# Substitutions in a minibinder against a DUF2249 protein

The target is a DUF2249 domain-containing protein from Pseudoxanthomonas, possibly just one domain of it.

Target sequence: MAHLLDLRHLPPPEPMQRILDALEVLPVRAVLVALTPFRPVPLLPMLEAQGWAWRLRDLPEGGCRIAIWRRPRSRAGSIAAPAAGAATARA

Starting binder, 92 residues: SPEEDRRLIAEFERLVEELEPEVEETVERVLRRAEGRPSEAEAAKEARGLRRRFQLIRNALAEMRRGNVSEQIVDLFRAALAFMKRRLREAA

The target's site comprises helical residues M16, Q17, L20, E24, V41, P42, L43, P45 and M46, and loop residues P11, P12, P13 and F38. The binder faces it with helix 2 (including positions 48–63) and helix 3 (including 72–87).

Nothing here is measured: structures and binding effects alike come from a model. Each trial alters the parent, meaning the best binder so far, and is judged against it.

## R to N at position 52, A to R at position 79

Binder R52 touches target Q17, L20 and M46 and forms salt bridges with D21 and E24; binder A79 touches target P12. What do these substitutions do?

Prediction: A gain, and the variant becomes the parent. N52 keeps target L20 and M46, and R79 keeps P12. The salt bridges appear dispensable, though neither substitution can be credited alone.

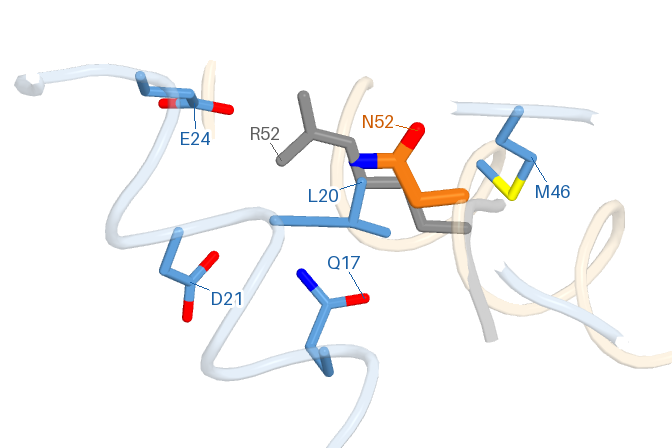
R to N at position 52 (old side chain gray, new orange), with target Q17, L20, D21, E24 and M46 (blue). Dashes in these pictures mark polar contacts in a single prediction; only those that persist from model to model count as bonds in the text.

## R to S at position 53, Q to M at position 55

Binder R53 pairs with target E14 and touches Q17, while binder Q55 meets target M46. Does replacing them matter?

Prediction: The pair is neutral, so the parent stays. S53 hydrogen-bonds to target Q17, perhaps offsetting the lost salt bridge, and M55 still meets M46.

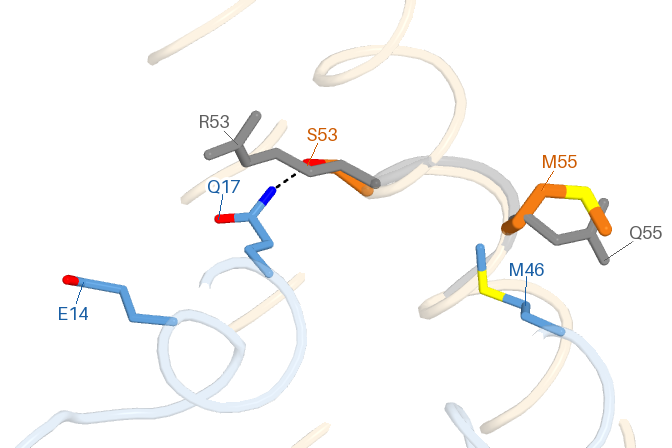
R to S at position 53 and Q to M at 55, with target E14, Q17 and M46.

## N to K at position 52, L to V at position 76

Binder N52 rests on target L20 and M46, and binder L76 on target P12, M16 and P42. How does this variant fare?

Prediction: It binds more weakly and is dropped. K52 adds a salt bridge to target E24, but V76 reaches only P12, and binder L56 loses target L43. Valine may be too short here.

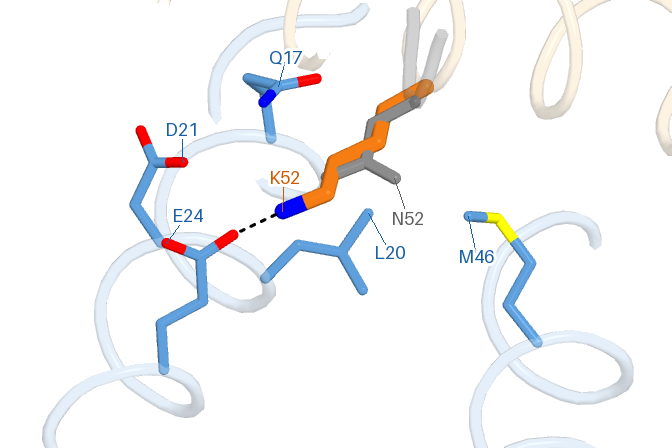
N to K at position 52, with target Q17, L20, D21, E24 and M46.

## Q to A at position 55, E to M at position 63, I to V at position 73

The original residues touch target M46, V41 and P42, respectively. What follows from changing all three?

Prediction: A large loss; the parent stands. A55 keeps target M46 and M63 adds P42, but V73 has no steady contact. Binder L76 gains target P13, while binder L56 loses target L43. Poorer packing or the missing glutamate could be responsible.

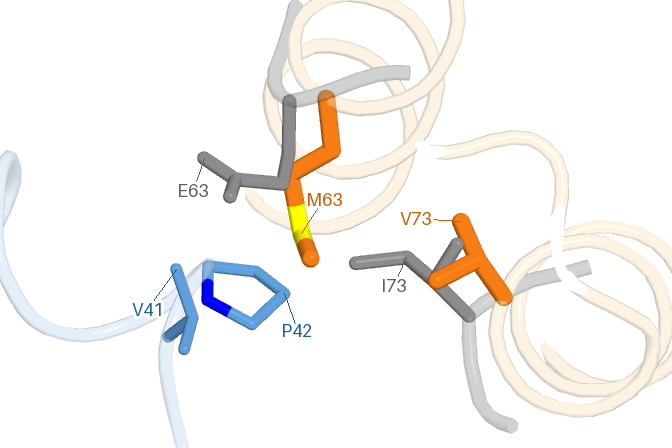
E to M at position 63 and I to V at 73, with target V41 and P42.

## N to E at position 59, L to V at position 76

Binder N59 hydrogen-bonds to the target's P42 backbone and touches P42 and P45; binder L76 covers target P12, M16 and P42. What happens?

Prediction: This is a poorer binder and is set aside. E59 adds target M46 but loses the hydrogen bond, V76 touches only P13 and M16, and neighboring contacts rearrange. Glutamate cannot donate to a backbone carbonyl, which may contribute.

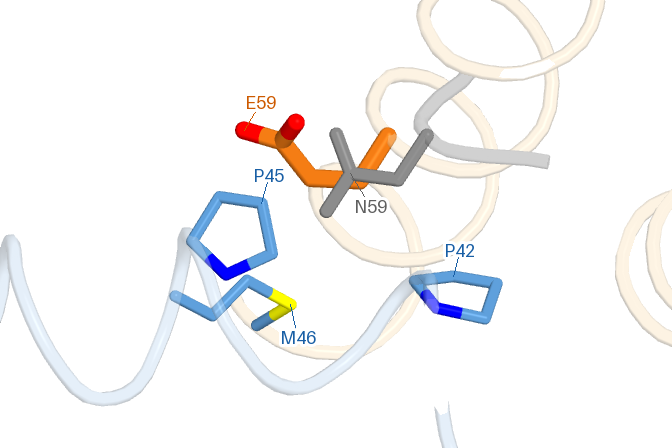
N to E at position 59, with target P42, P45 and M46.

## R to Q at position 53, L to F at position 76

Binder R53 engages target E14 and Q17, and binder L76 meets target P12, M16 and P42. Which way does binding move?

Prediction: The variant binds more tightly and becomes the parent. Q53 shifts to target P13, and F76 adds P13 to leucine's contacts. Aromatic rings stack well against prolines, a plausible contribution.

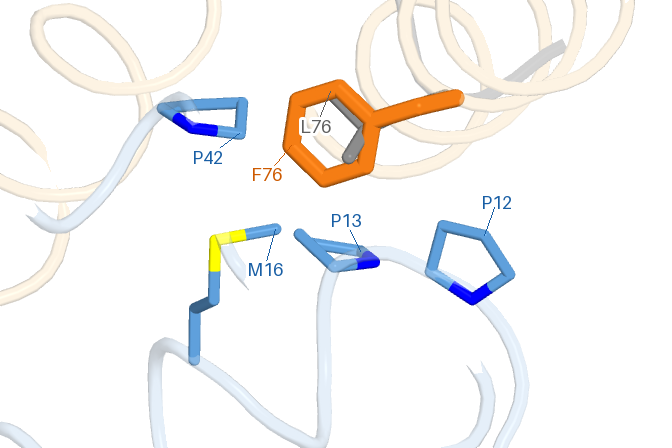
L to F at position 76, with target P12, P13, M16 and P42.

## Q to L at position 53, F to T at position 83, R to K at position 87

Binder Q53 and F83 touch target P13, F83 also meets target E14, and binder R87 has no steady partner. What is the combined effect?

Prediction: It is beneficial, and all three carry forward. L53 and T83 touch target P13, K87 grazes Q17, and binder L56 gains target L20. Leucine may suit the nonpolar proline ring.

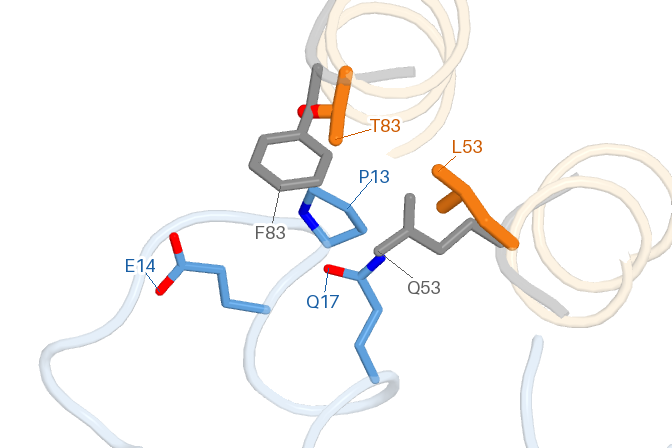
Q to L at position 53 and F to T at 83, with target P13, E14 and Q17.

## F to L at position 76, T to I at position 83

Binder F76 spans target P12, P13, M16 and P42, and binder T83 shares P13. How do aliphatic replacements compare?

Prediction: About equally, so the parent remains. Both keep their contacts, although binder L56 loses target L20. A ring at position 76 seems optional in this setting.

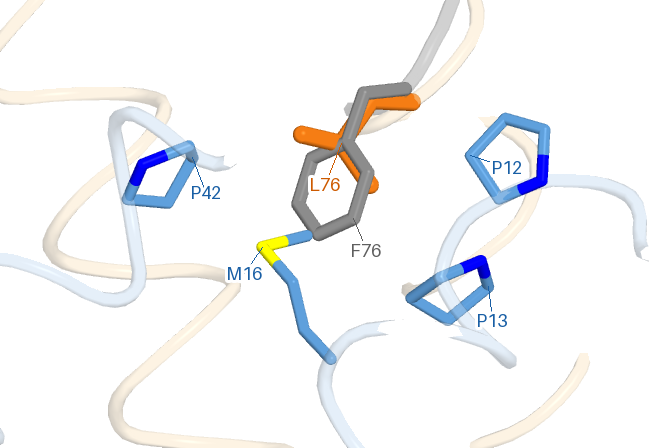
F to L at position 76, with target P12, P13, M16 and P42.

## I to L at position 73, D to H at position 75, R to H at position 79

Binder I73 touches target P42; binder R79 rests on target P12, which D75 only brushes. Does binding shift?

Prediction: No appreciable change, and the parent is kept. L73 holds target P42 and both histidines meet P12, suggesting some tolerance here.

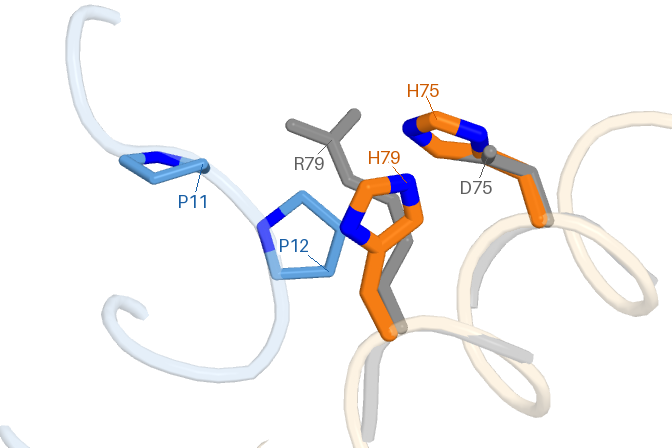
R to H at position 79 and D to H at 75, with target P11 and P12.

## L to Y at position 53, E to W at position 63

Binder L53 lies against target P13, and binder E63 against target V41. What do two aromatics bring?

Prediction: A large loss, and neither is kept. Y53 adds target Q17 and W63 retains V41, so the contacts do not explain it.

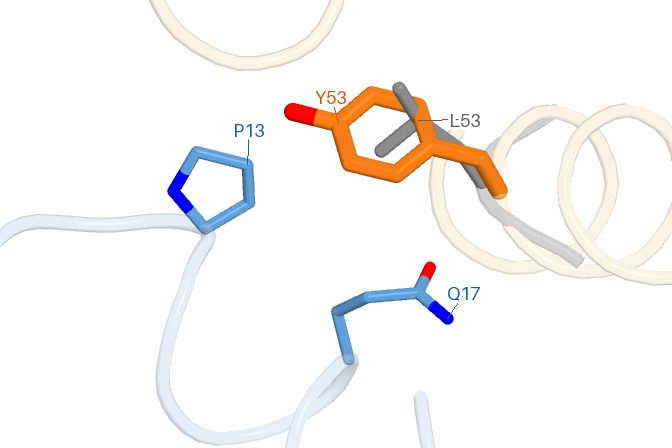
L to Y at position 53, with target P13 and Q17.

## N to H at position 52, F to W at position 76

Binder N52 meets target L20 and M46; binder F76 covers target P12, P13, M16 and P42. What does extra bulk do?

Prediction: It is neutral, leaving the parent in place. H52 keeps both partners, while binder W76 and I73 lose target P42, apparently at little net cost.

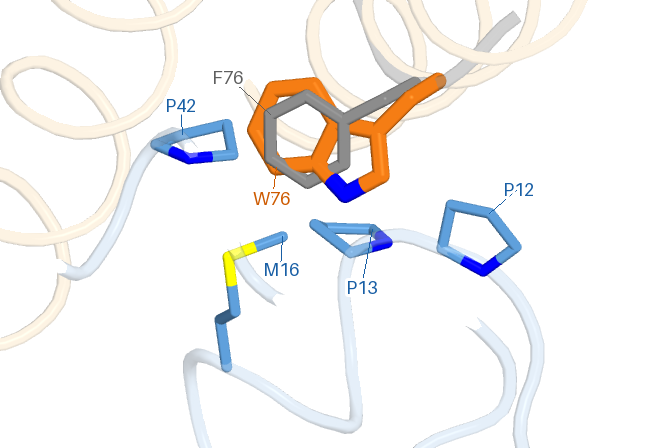
F to W at position 76, with target P12, P13, M16 and P42.

## N to L at position 52, L to I at position 56

Binder L56 nestles among target M16, L20, P42, L43 and M46, sharing L20 and M46 with binder N52. How does this pair perform?

Prediction: It is deleterious and is discarded. L52 keeps its contacts, but I56 reaches only target M16 and M46, and binder I73 loses target P42. Isoleucine, branching nearer the backbone, probably fits less well.

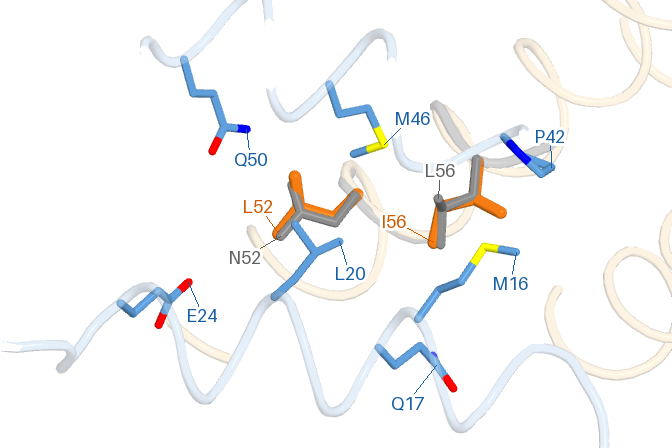
L to I at position 56 and N to L at 52, with target residues including M16, L20, P42 and M46.

## A to G at position 62, L to Y at position 81

Neither binder residue steadily touches the target. Does changing them register?

Prediction: Binding is essentially unchanged, and the parent stays. Binder K45 gains a salt bridge to target D21, but both new residues remain off the interface, which likely explains the result.

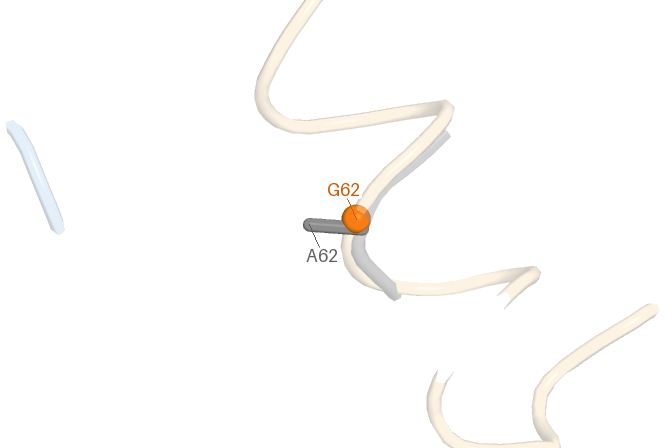
A to G at position 62, with no target residue near enough to draw.

## L to Q at position 56, E to N at position 63, F to Y at position 76

Binder L56 fills the hydrophobic patch around target M16 and M46, binder E63 touches target V41, and binder F76 spans target P12, P13, M16 and P42. What results?

Prediction: A far poorer binder, which is not retained. N63 and Y76 preserve their contacts, whereas Q56 keeps only target M16 and hydrogen-bonds to Q17. Lost hydrophobic packing is a likely cause.

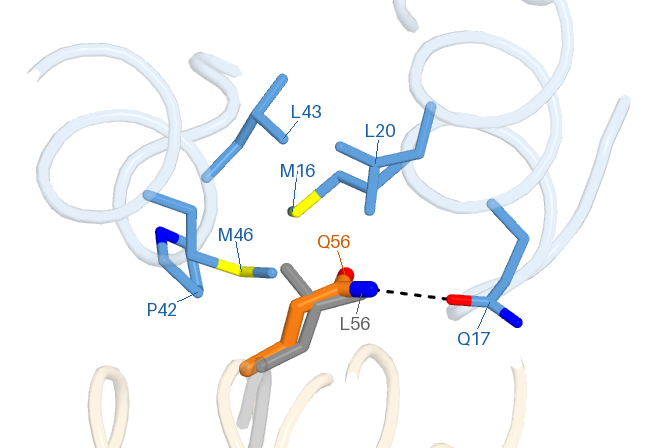
L to Q at position 56, with target M16, Q17, L20, P42, L43 and M46.

## L to K at position 56, E to Q at position 63

Binder L56 occupies that same patch, and binder E63 meets target V41. How does shifting the charge affect binding?

Prediction: The variant binds far more weakly, so the parent holds. It cannot be placed reliably on the target, leaving its contacts unknown. Burying lysine's charge would plausibly be costly.

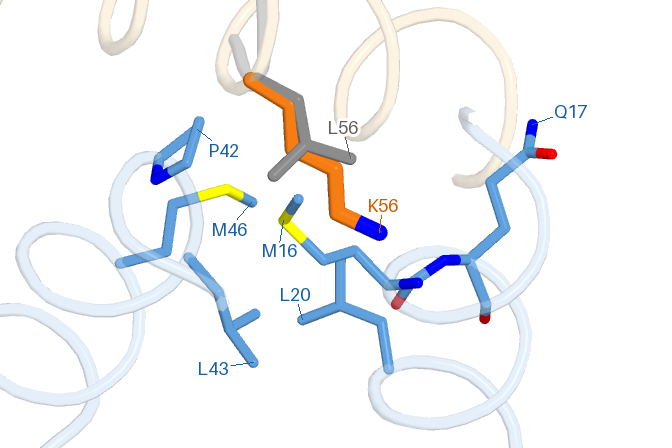
L to K at position 56, laid onto the parent's pose, with target M16, Q17, L20, P42, L43 and M46.

## N to E at position 52, Q to W at position 72

Binder N52 contacts target L20 and M46, and binder Q72 contacts target F38. What is the net effect?

Prediction: Neither gain nor loss; the parent continues. E52 keeps its contacts but lies near the target's like-charged D21 and E24, while W72 adds target M16 and P42. Repulsion and extra packing may cancel.

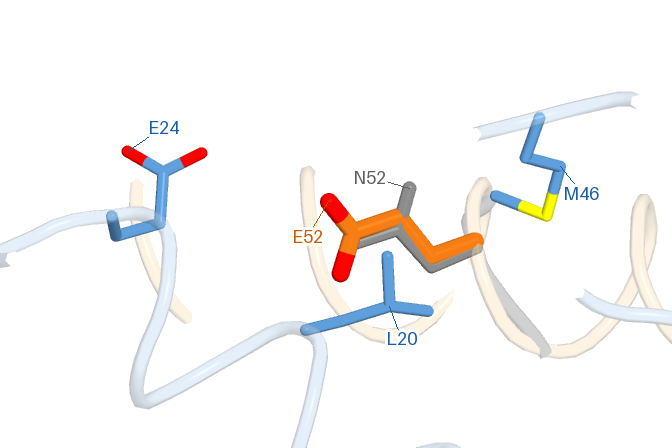
N to E at position 52, with target L20, E24 and M46.

## N to G at position 59, E to L at position 63, Q to I at position 72

Binder N59 hydrogen-bonds to target P42 and touches P45; binder E63 and Q72 meet target V41 and F38, respectively. Where does this variant rank?

Prediction: Below the parent, a loss. L63 adds target P42 and I72 keeps F38, but G59 only skims P42. Losing the hydrogen bond, along with glycine's tendency to loosen helices, may account for it.

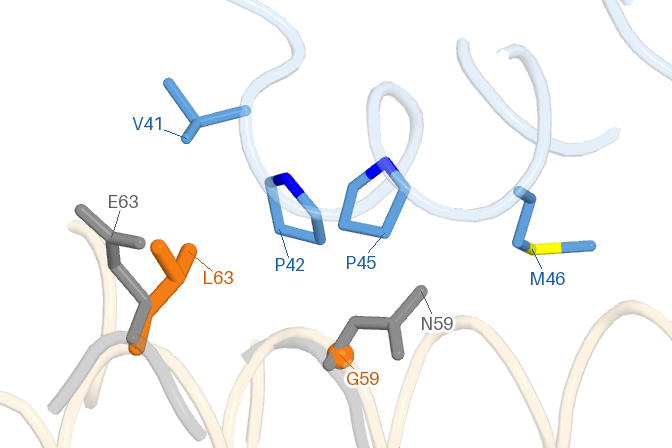
N to G at position 59 and E to L at 63, with target V41, P42, P45 and M46.

## What this target wants from a binder

The best design comes from the seventh trial and is a far better predicted binder than the start. It carries N52, L53, F76, R79, T83 and K87.

Final sequence: SPEEDRRLIAEFERLVEELEPEVEETVERVLRRAEGRPSEAEAAKEARGLRNLFQLIRNALAEMRRGNVSEQIVDFFRRALATMKRKLREAA

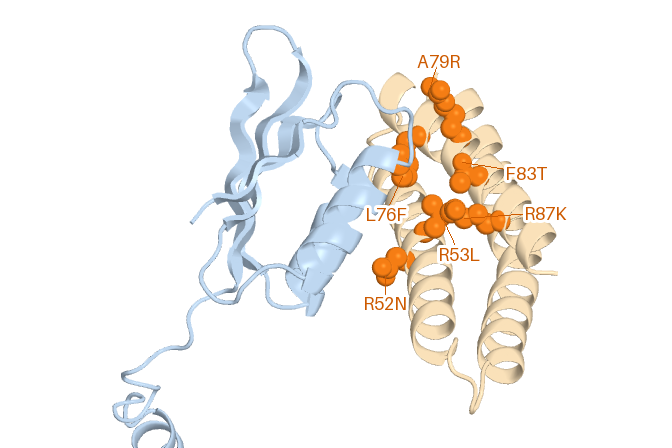
The final complex, target pale blue and binder pale orange, with side chains that differ from the start as orange spheres.

The predictions favor nonpolar packing over the target's prolines and methionines, though substitutions always come in groups, so individual roles are inferred. At the center, they favor leucine at binder position 56, against target M16, L20, P42, L43 and M46, and asparagine at 59, hydrogen-bonded to the target's P42 backbone.

Position 76 suits a sizable hydrophobic residue (phenylalanine, leucine or tryptophan), 73 isoleucine or leucine, and 53 leucine against target P13. Position 52 accepts asparagine, histidine or glutamate and seems to need no salt bridge. Glutamate is the cautious choice at 63, since every variant replacing it shows a predicted loss.

The predictions argue against polar, charged or beta-branched residues at 56, glutamate or glycine at 59, and valine at 73 or 76.